Substitutions in a nanobody against a tail assembly chaperone protein

The target, a tail assembly chaperone protein or one domain of it: MKKTYAVKPKTEIELQFEDGKSINITFGAAAIQHLITDFDGGLSEALESEYTELCARIIYSGSVEHEPEMSFDKAKQIVSNLDLETLTSIIEDFTDSLGKEKKAEIKELQKKSMMEFVTKKSI

The starting nanobody, numbered sequentially rather than by an antibody scheme: EVQLVESGGGLVQAGGSLGLSCSASGLGSILIYMGWYRQAPGKQREFVARISLSGRTDYADTVKGRFTISRDNAKNTVYLQMNSLKPEDTAVYYCSSADILDEEYWGQGTLVTVSS

The two are predicted to dock like this:
């Protein structure tokens, strides 16, 4: 049986600063994978974070492809200057970029990680 | 685990107003959607209103113009202001939510009774 895949364009957000500089944020597979693997607790811990923490993780992971000098500390500095309306809009745009299939995949990864964590505590 | 706790239910006369609130607590996920459903005795649970994290709203036709949903993202709290209440609005109102991964969470419900 043949499998067919829809190819979706990456989602991009541009953060434009008053000095004319800008940072591009992409929510392709690389950004999502970085968010899952590069933080303790992965996406599960990120989803349990405060808005500012989650938004900083999104900005950091979404910028690594195009901004080699981006750091999590710099992403946190950027987020500290954003109002709540902008923070929540960025988080919602990220969520909209995931799609149903990716969300299901992330849920399965969360379940596996949680089972491994519980097992280690029981030793 | 996210816990949703409703408050504000009670008895009100037809034509009156009532405000409901629902707070999310615990080590909870960020909730992309928060909203309200209701269930009258002997009927199926029905959608009332929903609000997204960025403030986009959706209402059932039966409540448009009378009910207003809002949320306070700093408090993880959703509100339902119910005006021009009718006996038909009598129901148990359930707070509902969905996180970034579409996991759903539900409150235990709060009773609203609208007397004629």
């Amino acid at each position: 049986m043949k499998k067919t895949y829809a190819v979706k364009p990456k989602t991009e957000i541009e953060l434009q600063f008053e000095d004319g500089k800008s940072i591009n944020i992409t929510f392709g597979a690389a950004a999502i994978q970085h968010l899952i693997t590069d933080f303790d607790g992965g996406l599960s811990e990120a989803l349990e974070s405060e808005y500012t923490e989650l938004c900083a993780r999104i900005i950091y992971s979404g910028s690594v492809e195009h901004e080699p000098e981006m750091s999590f500390d710099k992403a946190k500095q950027i987020v500290s200057n954003l109002d709540l309306e902008t923070l929540t809009s960025i988080i919602e745009d990220f969520t909209d970029s995931l799609g149903k299939e990716k969300k299901a995949e992330i849920k399965e990864l969360q379940k596996k990680s949680m089972m491994e964590f519980v097992t280690k505590k029981s030793i | 685990e996210v816990q949703l706790v409703e408050s504000g239910g009670g008895l009100v006369q037809a034509g009156g107003s009532l405000g409901l609130s629902c707070s999310a607590s615990g080590l909870g996920s960020i909730l992309i959607y928060m909203g309200w459903y209701r269930q009258a005795p002997g009927k199926q649970r029905e959608f009332v209103a929903r609000i997204s994290l960025s403030g986009r709203t959706d209402y059932a036709d039966t409540v448009k113009g009378r009910f207003t949903i809002s949320r306070d993202n700093a408090k993880n709290t959703v509100y339902l202001q119910m005006n021009s209440l009718k006996p038909e609005d009598t129901a148990v109102y359930y707070c509902s939510s969905a996180d970034i991964l579409d996991e759903e969470y539900w409150g235990q419900g709060t009773l609203v009774t609208v007397s004629s």

All structures and effects on binding here are computed predictions, presumably reasonable, and none is measured.

Trial 1. The substitutions are p.Ser29Pro and p.Ile30Phe, in CDR1. Ser29 grazes the target's Leu47 and Glu48, while Ile30 rests against its Tyr51 and Leu54. For this variant, predicted affinity declines. Pro29 reaches target Glu50 and Tyr51, Phe30 moves to Leu47, and the binder's Asn76 loses its hydrogen bond to Tyr51. The new contacts apparently fail to replace the old ones.

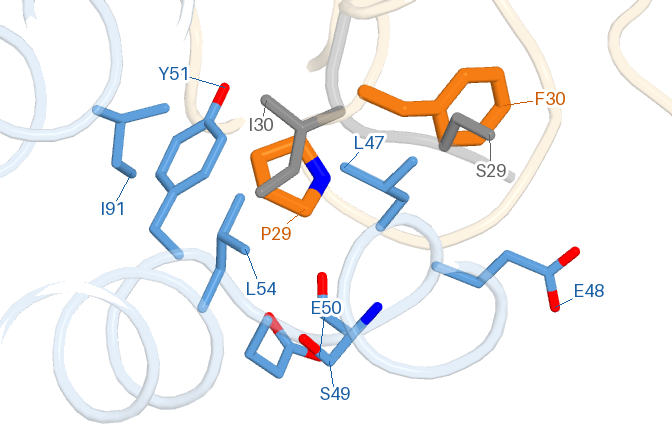
Substitutions p.Ser29Pro and p.Ile30Phe near target Leu47, Tyr51 and Leu54, with old side chains gray, new ones orange and target residues blue. Here and below, any dashes link polar atoms that lie close in one sampled model; the discussion ignores those that don't recur across predictions.

Trial 2. Next, p.Ile30Met accompanies p.Leu53Pro. Both old residues touch target Tyr51; Leu53, in CDR2, also meets Thr88 and Ile91 and hydrogen-bonds to Glu92 through its backbone. After these substitutions, predicted affinity is far lower. No reliable pose emerges. Proline lacks a backbone NH, which may matter, although methionine could also contribute.

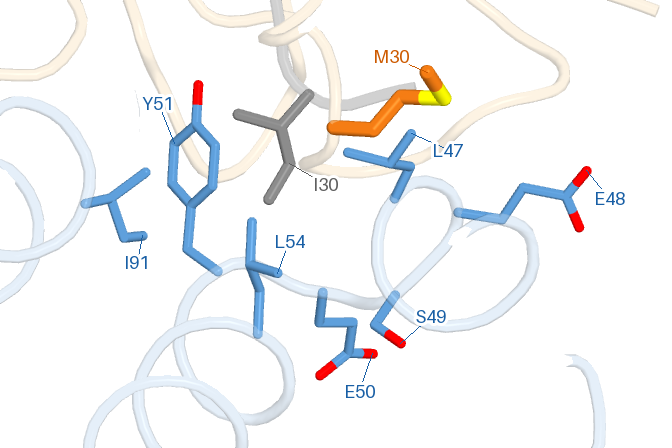
Substitution p.Ile30Met near target Tyr51 and Leu54.

Trial 3. Here p.Ile30Phe is paired with p.Ile32Leu, changing the residues that cover target Tyr51 and Leu54, and Thr95, respectively. Where these are made, modelled affinity falls sharply. The binder's placement becomes uncertain. Both sites remain hydrophobic, so shape may be the difficulty.

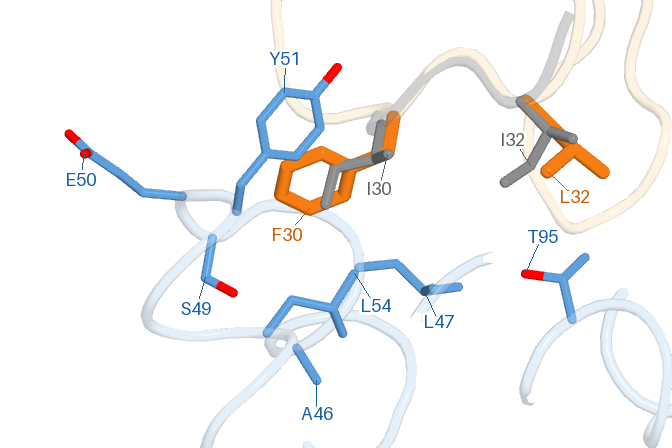
Substitutions p.Ile30Phe and p.Ile32Leu near target Tyr51, Leu54 and Thr95.

Trial 4. Substitutions p.Gly28Arg and p.Ser29Arg replace two small residues that only brush target Leu47 and Glu48. Were the binder to take them on, the expected result would be improved binding. Arg29 forms a salt bridge with Glu48, and Arg28 lies loosely by target Glu48 and Glu50. Positive charge plausibly suits this acidic patch, despite the loss of the binder's Asn76 hydrogen bond. This becomes the parent sequence.

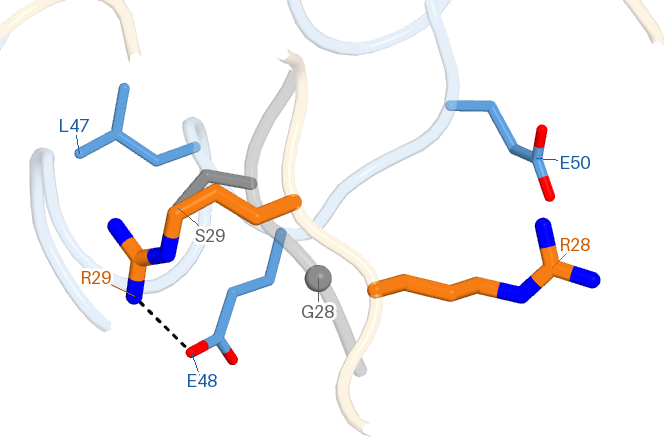
Substitutions p.Gly28Arg and p.Ser29Arg near target Leu47, Glu48 and Glu50.

Trial 5. The pair is p.Leu31Pro and p.Glu103Asp. Leu31 has no steady contact, while Glu103, in CDR3, forms a salt bridge with target Lys107. Within the binder, these changes decrease predicted affinity. Asp103 hardly reaches Lys107, and Pro31 skims target Tyr51. The binder's Arg29 trades its Glu48 bridge for backbone hydrogen bonds and packing nearby, and its Ile30 loses contacts. Losing both salt bridges may explain the decline.

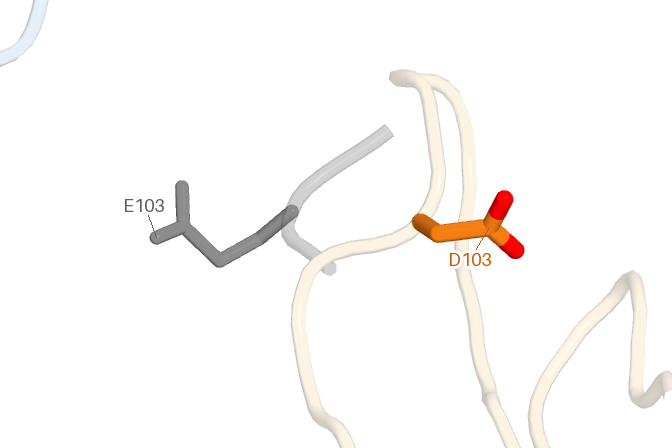
Substitution p.Glu103Asp, with the old binder laid onto the new pose and no target residue close enough to draw.

Trial 6. Now come p.Ser52Asn, p.Leu53Phe and p.Ala98Thr. Ser52 and Leu53 hydrogen-bond to target Glu92, Leu53 also touches Tyr51, Thr88 and Ile91, and Ala98 has no steady partner. This variant is predicted to bind more tightly than the parent sequence. The pose shifts: Phe53 lies against target Tyr51 and Leu84, Asn52 makes only glancing contact, and Thr98 makes no steady one. The binder's Arg28 takes over the Glu48 bridge, while Arg29 hydrogen-bonds to target Gln110. The aromatic ring may suit its hydrophobic neighbours, but no single substitution can be credited. All three are carried forward.

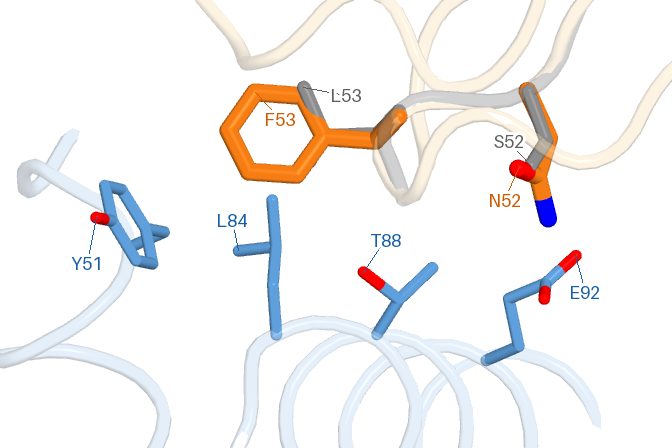
Substitutions p.Ser52Asn and p.Leu53Phe near target Tyr51, Leu84 and Glu92, with the old binder laid onto the new pose.

Trial 7. Substitutions p.Arg28Ser and p.Phe53Tyr alter the residues engaging target Glu48 and Gln110, and Tyr51 and Leu84, respectively. For this variant, computed affinity declines steeply. No dependable complex is modelled. Serine cannot make the salt bridge, and tyrosine brings a hydroxyl to a hydrophobic site; either could be responsible.

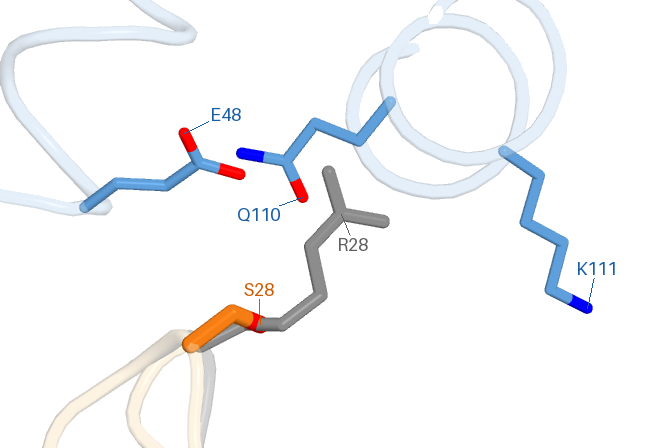
Substitution p.Arg28Ser near target Glu48 and Gln110, laid onto the earlier pose.

Trial 8. The set is p.Arg29Pro, p.Ile32Leu and p.Phe53Leu. Arg29 touches target Lys107 and Gln110, Ile32 now rests on Glu92, and Phe53 on Tyr51 and Leu84. After these substitutions, predicted affinity is much lower. The pose is unresolved, and with three contact residues changed, the cause is too.

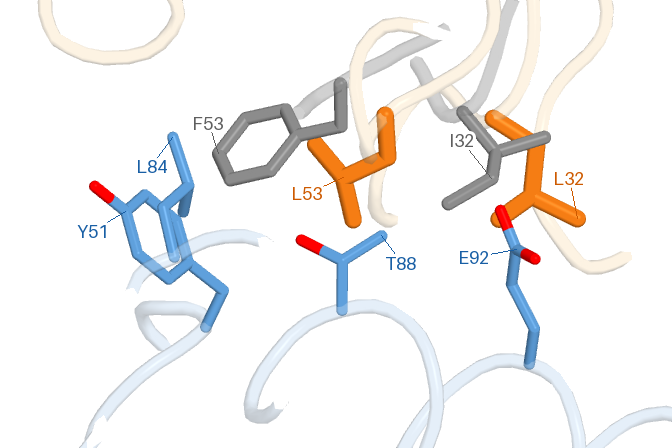
Substitutions p.Ile32Leu and p.Phe53Leu near target Tyr51, Leu84 and Glu92.

Trial 9. On its own, p.Glu103Asp shortens the acid paired with target Lys107. Where it is made, predicted affinity is essentially preserved. Asp103 keeps the salt bridge and lies against the lysine, so in this pose either length seems sufficient. The parent sequence retains glutamate.

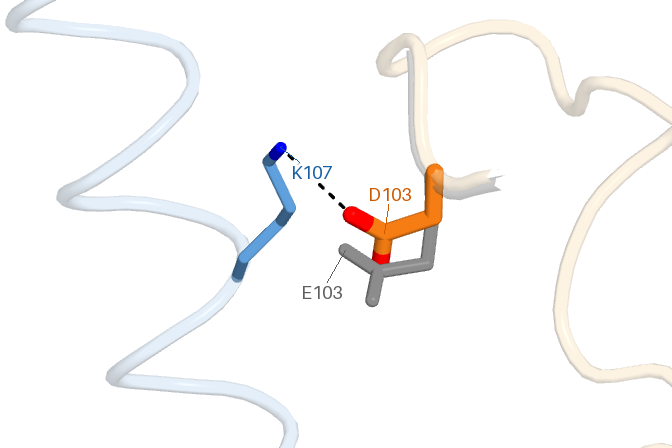
Substitution p.Glu103Asp beside target Lys107.

Trial 10. This combines p.Arg28Phe, p.Tyr33Phe and p.Ser54Gly. Arg28 bridges to target Glu48, Tyr33 grazes Glu92, and Ser54 nestles against Leu84, Glu85 and Thr88. Were the binder to take these on, the predicted result would be a large loss of binding. No convincing placement is found. Removing the charge at binder position 28 is one plausible cause, and a more flexible CDR2 another.

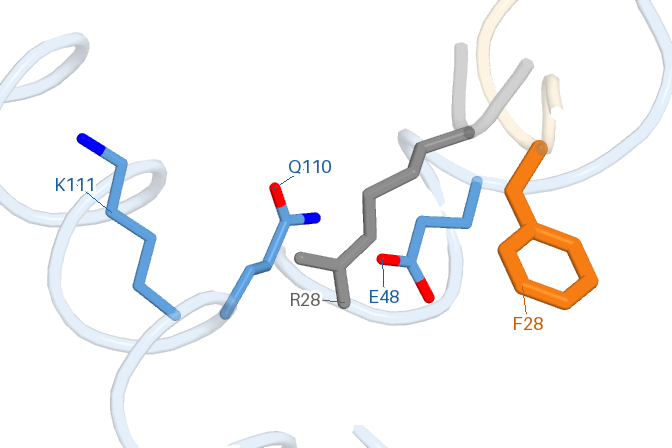
Substitution p.Arg28Phe near target Glu48 and Gln110, laid onto the earlier pose.

Trial 11. Substitutions p.Ile32Thr, p.Phe53Trp and p.Ser54Ala change residues facing target Glu92 and the surface formed by Tyr51, Leu84, Glu85 and Thr88. Within the binder, they greatly decrease modelled affinity. Trp53 keeps both partners, but Ala54 loses Thr88 and Thr32 only brushes Tyr51 and Glu92. These modest differences do not explain so large a drop.

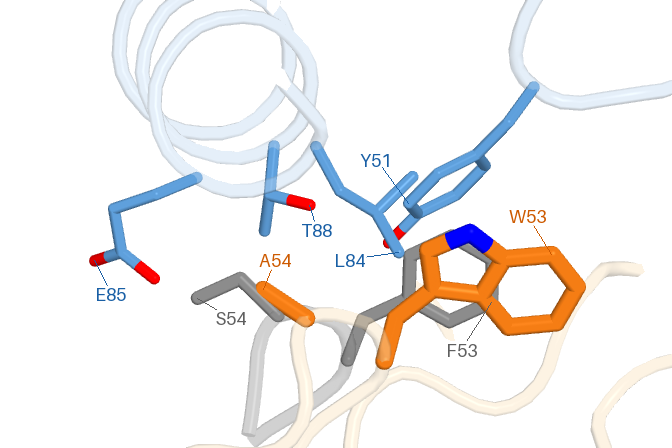
Substitutions p.Phe53Trp and p.Ser54Ala near target Tyr51, Leu84, Glu85 and Thr88.

Trial 12. Here p.Phe53Tyr and p.Ser54Asp, on the CDR2 residues touching target Leu84, join p.Asp102Tyr, on the acid paired with target Lys103. The variant is predicted to bind far less tightly than the parent sequence. Its position is uncertain. Asp54 might repel target Glu85, and Tyr102 cannot form a salt bridge.

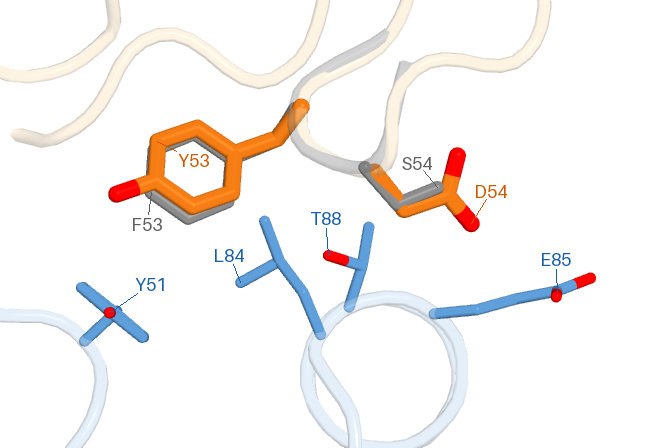
Substitutions p.Phe53Tyr and p.Ser54Asp near target Leu84 and Glu85, laid onto the earlier pose.

Trial 13. The single substitution p.Glu103Gln turns the acid facing target Lys107 into an amide of similar size. For this variant, predicted affinity declines sharply. No trustworthy pose remains. Since aspartate is tolerated in the same parent sequence, negative charge appears more important than length.

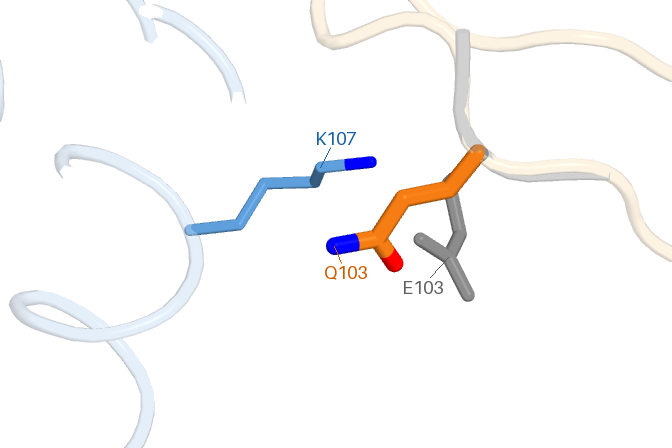
Substitution p.Glu103Gln beside target Lys107, laid onto the earlier pose.

Trial 14. Substitutions p.Arg28Gly and p.Tyr33Asn replace the partner of target Glu48 and Gln110 and a light contact with Glu92. After them, expected affinity is far lower. The binder finds no settled placement. Its starting glycine may no longer suffice in the shifted pose, though Asn33 could share the blame.

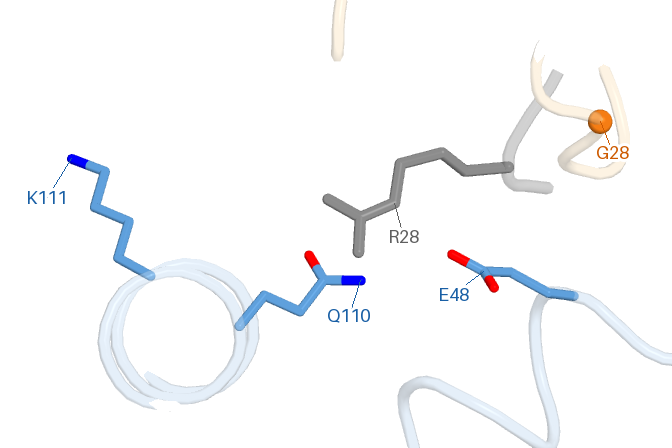
Substitution p.Arg28Gly near target Glu48 and Gln110.

Trial 15. Alone, p.Arg29Pro replaces the side chain that lies along target Lys107 and hydrogen-bonds to Gln110. Where it is made, predicted affinity plunges. The pose becomes unreliable, perhaps because proline both removes those contacts and constrains the loop. This substitution could by itself account for trial 8.

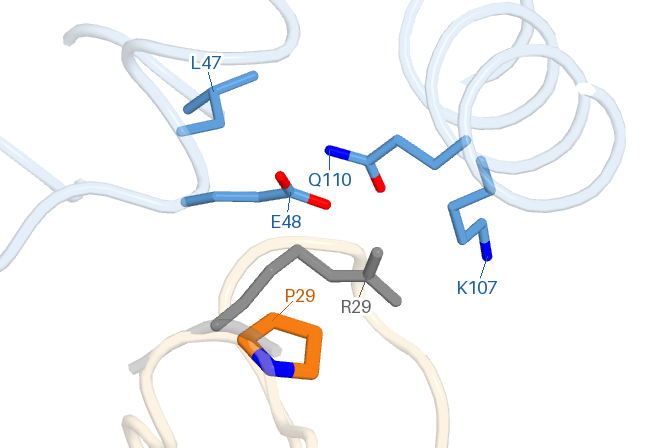
Substitution p.Arg29Pro near target Lys107 and Gln110, laid onto the earlier pose.

Trial 16. The substitutions are p.Arg28Leu, p.Arg29Ser and p.Leu101Arg. The old arginines engage target Glu48 and Gln110, while Leu101 sits among Leu47, Lys103, Ile106 and Lys107. Were the binder to take these on, the computed result would be much weaker binding. No clear pose results. Besides the lost CDR1 contacts, a positive charge between two target lysines is probably unfavorable.

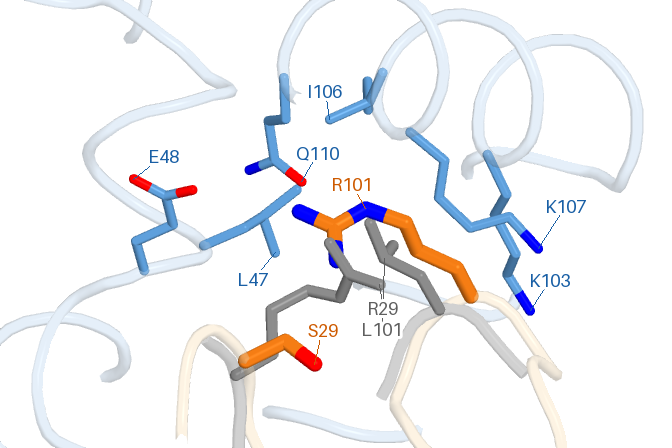
Substitutions p.Arg29Ser and p.Leu101Arg near target Leu47, Lys103, Lys107 and Gln110, laid onto the earlier pose.

Trial 17. Next are p.Ile100Phe and p.Glu103Met. Ile100 lightly touches target residues including Leu47, Ile91 and Thr95, and Glu103 pairs with Lys107. Within the binder, these changes strongly decrease predicted affinity. The complex is poorly defined. As in trial 13, losing the acid may be enough, so the effect of phenylalanine remains unknown.

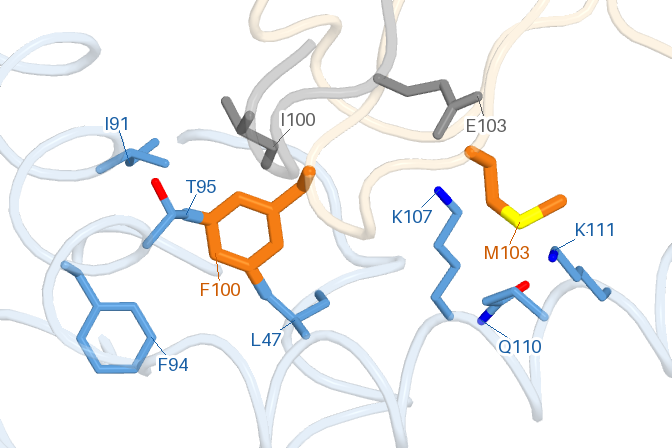
Substitutions p.Ile100Phe and p.Glu103Met near target Leu47, Thr95 and Lys107.

Trial 18. Substitution p.Leu31Pro, by itself, changes a CDR1 residue with no steady target contact. This variant is predicted to bind more tightly than the parent sequence, and replaces it. Pro31 has no steady partner either, so contacts do not explain the gain. Proline may stabilize the loop in a shape suited to this pose; in trial 5 it had a different parent sequence and a companion substitution.

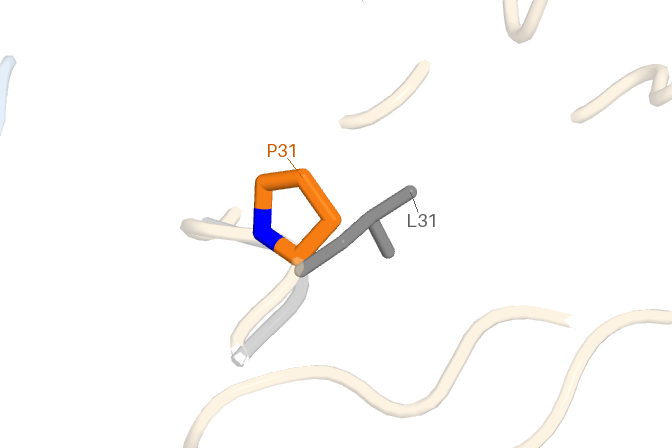
Substitution p.Leu31Pro, with no target residue close enough to draw.

The best design carries p.Gly28Arg, p.Ser29Arg, p.Leu31Pro, p.Ser52Asn, p.Leu53Phe and p.Ala98Thr. It is predicted to bind far better than the starting nanobody, with a confidently modelled interface.

Its sequence is: EVQLVESGGGLVQAGGSLGLSCSASGLRRIPIYMGWYRQAPGKQREFVARINFSGRTDYADTVKGRFTISRDNAKNTVYLQMNSLKPEDTAVYYCSSTDILDEEYWGQGTLVTVSS

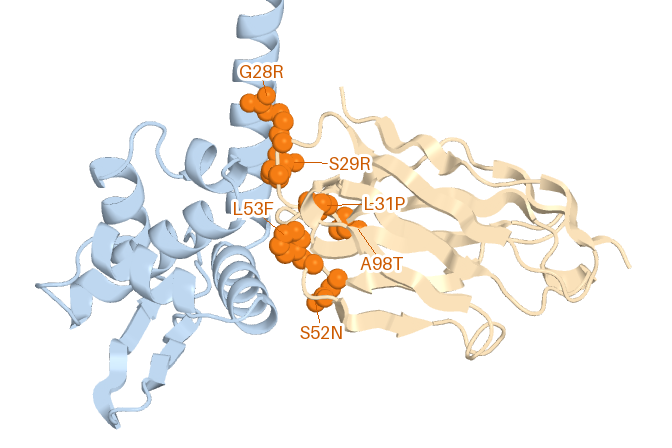
The final complex, with the target pale blue, the binder pale orange and side chains that differ from the start as orange spheres.

The predictions favor complementary charges around hydrophobic contacts on this largely helical surface. The binder's Arg28 pairs with target Glu48 and Arg56 with Glu85, while Arg29 reaches Gln110. Binder Asp102 and Glu103 meet target Lys103 and Lys107. The need for an acid is clearest at binder position 103, where aspartate also serves.

For packing, the favored arrangement puts the binder's Ile30 and Phe53 on target Tyr51, Phe53 and a small Ser54 on Leu84, Ile32 on Glu92, Ile100 on Thr95, and Leu101 against Leu47 and Ile106. Proline is favored at binder position 31 in the final pose.

The firmest predicted things to avoid in the binder are proline at 29 and a neutral residue at 103. Replacing Arg28, Ile30, Ile32, Phe53 or Ser54 in their favored forms also accompanies predicted losses, as does changing Leu101 or Asp102, but those warnings rest on combined substitutions.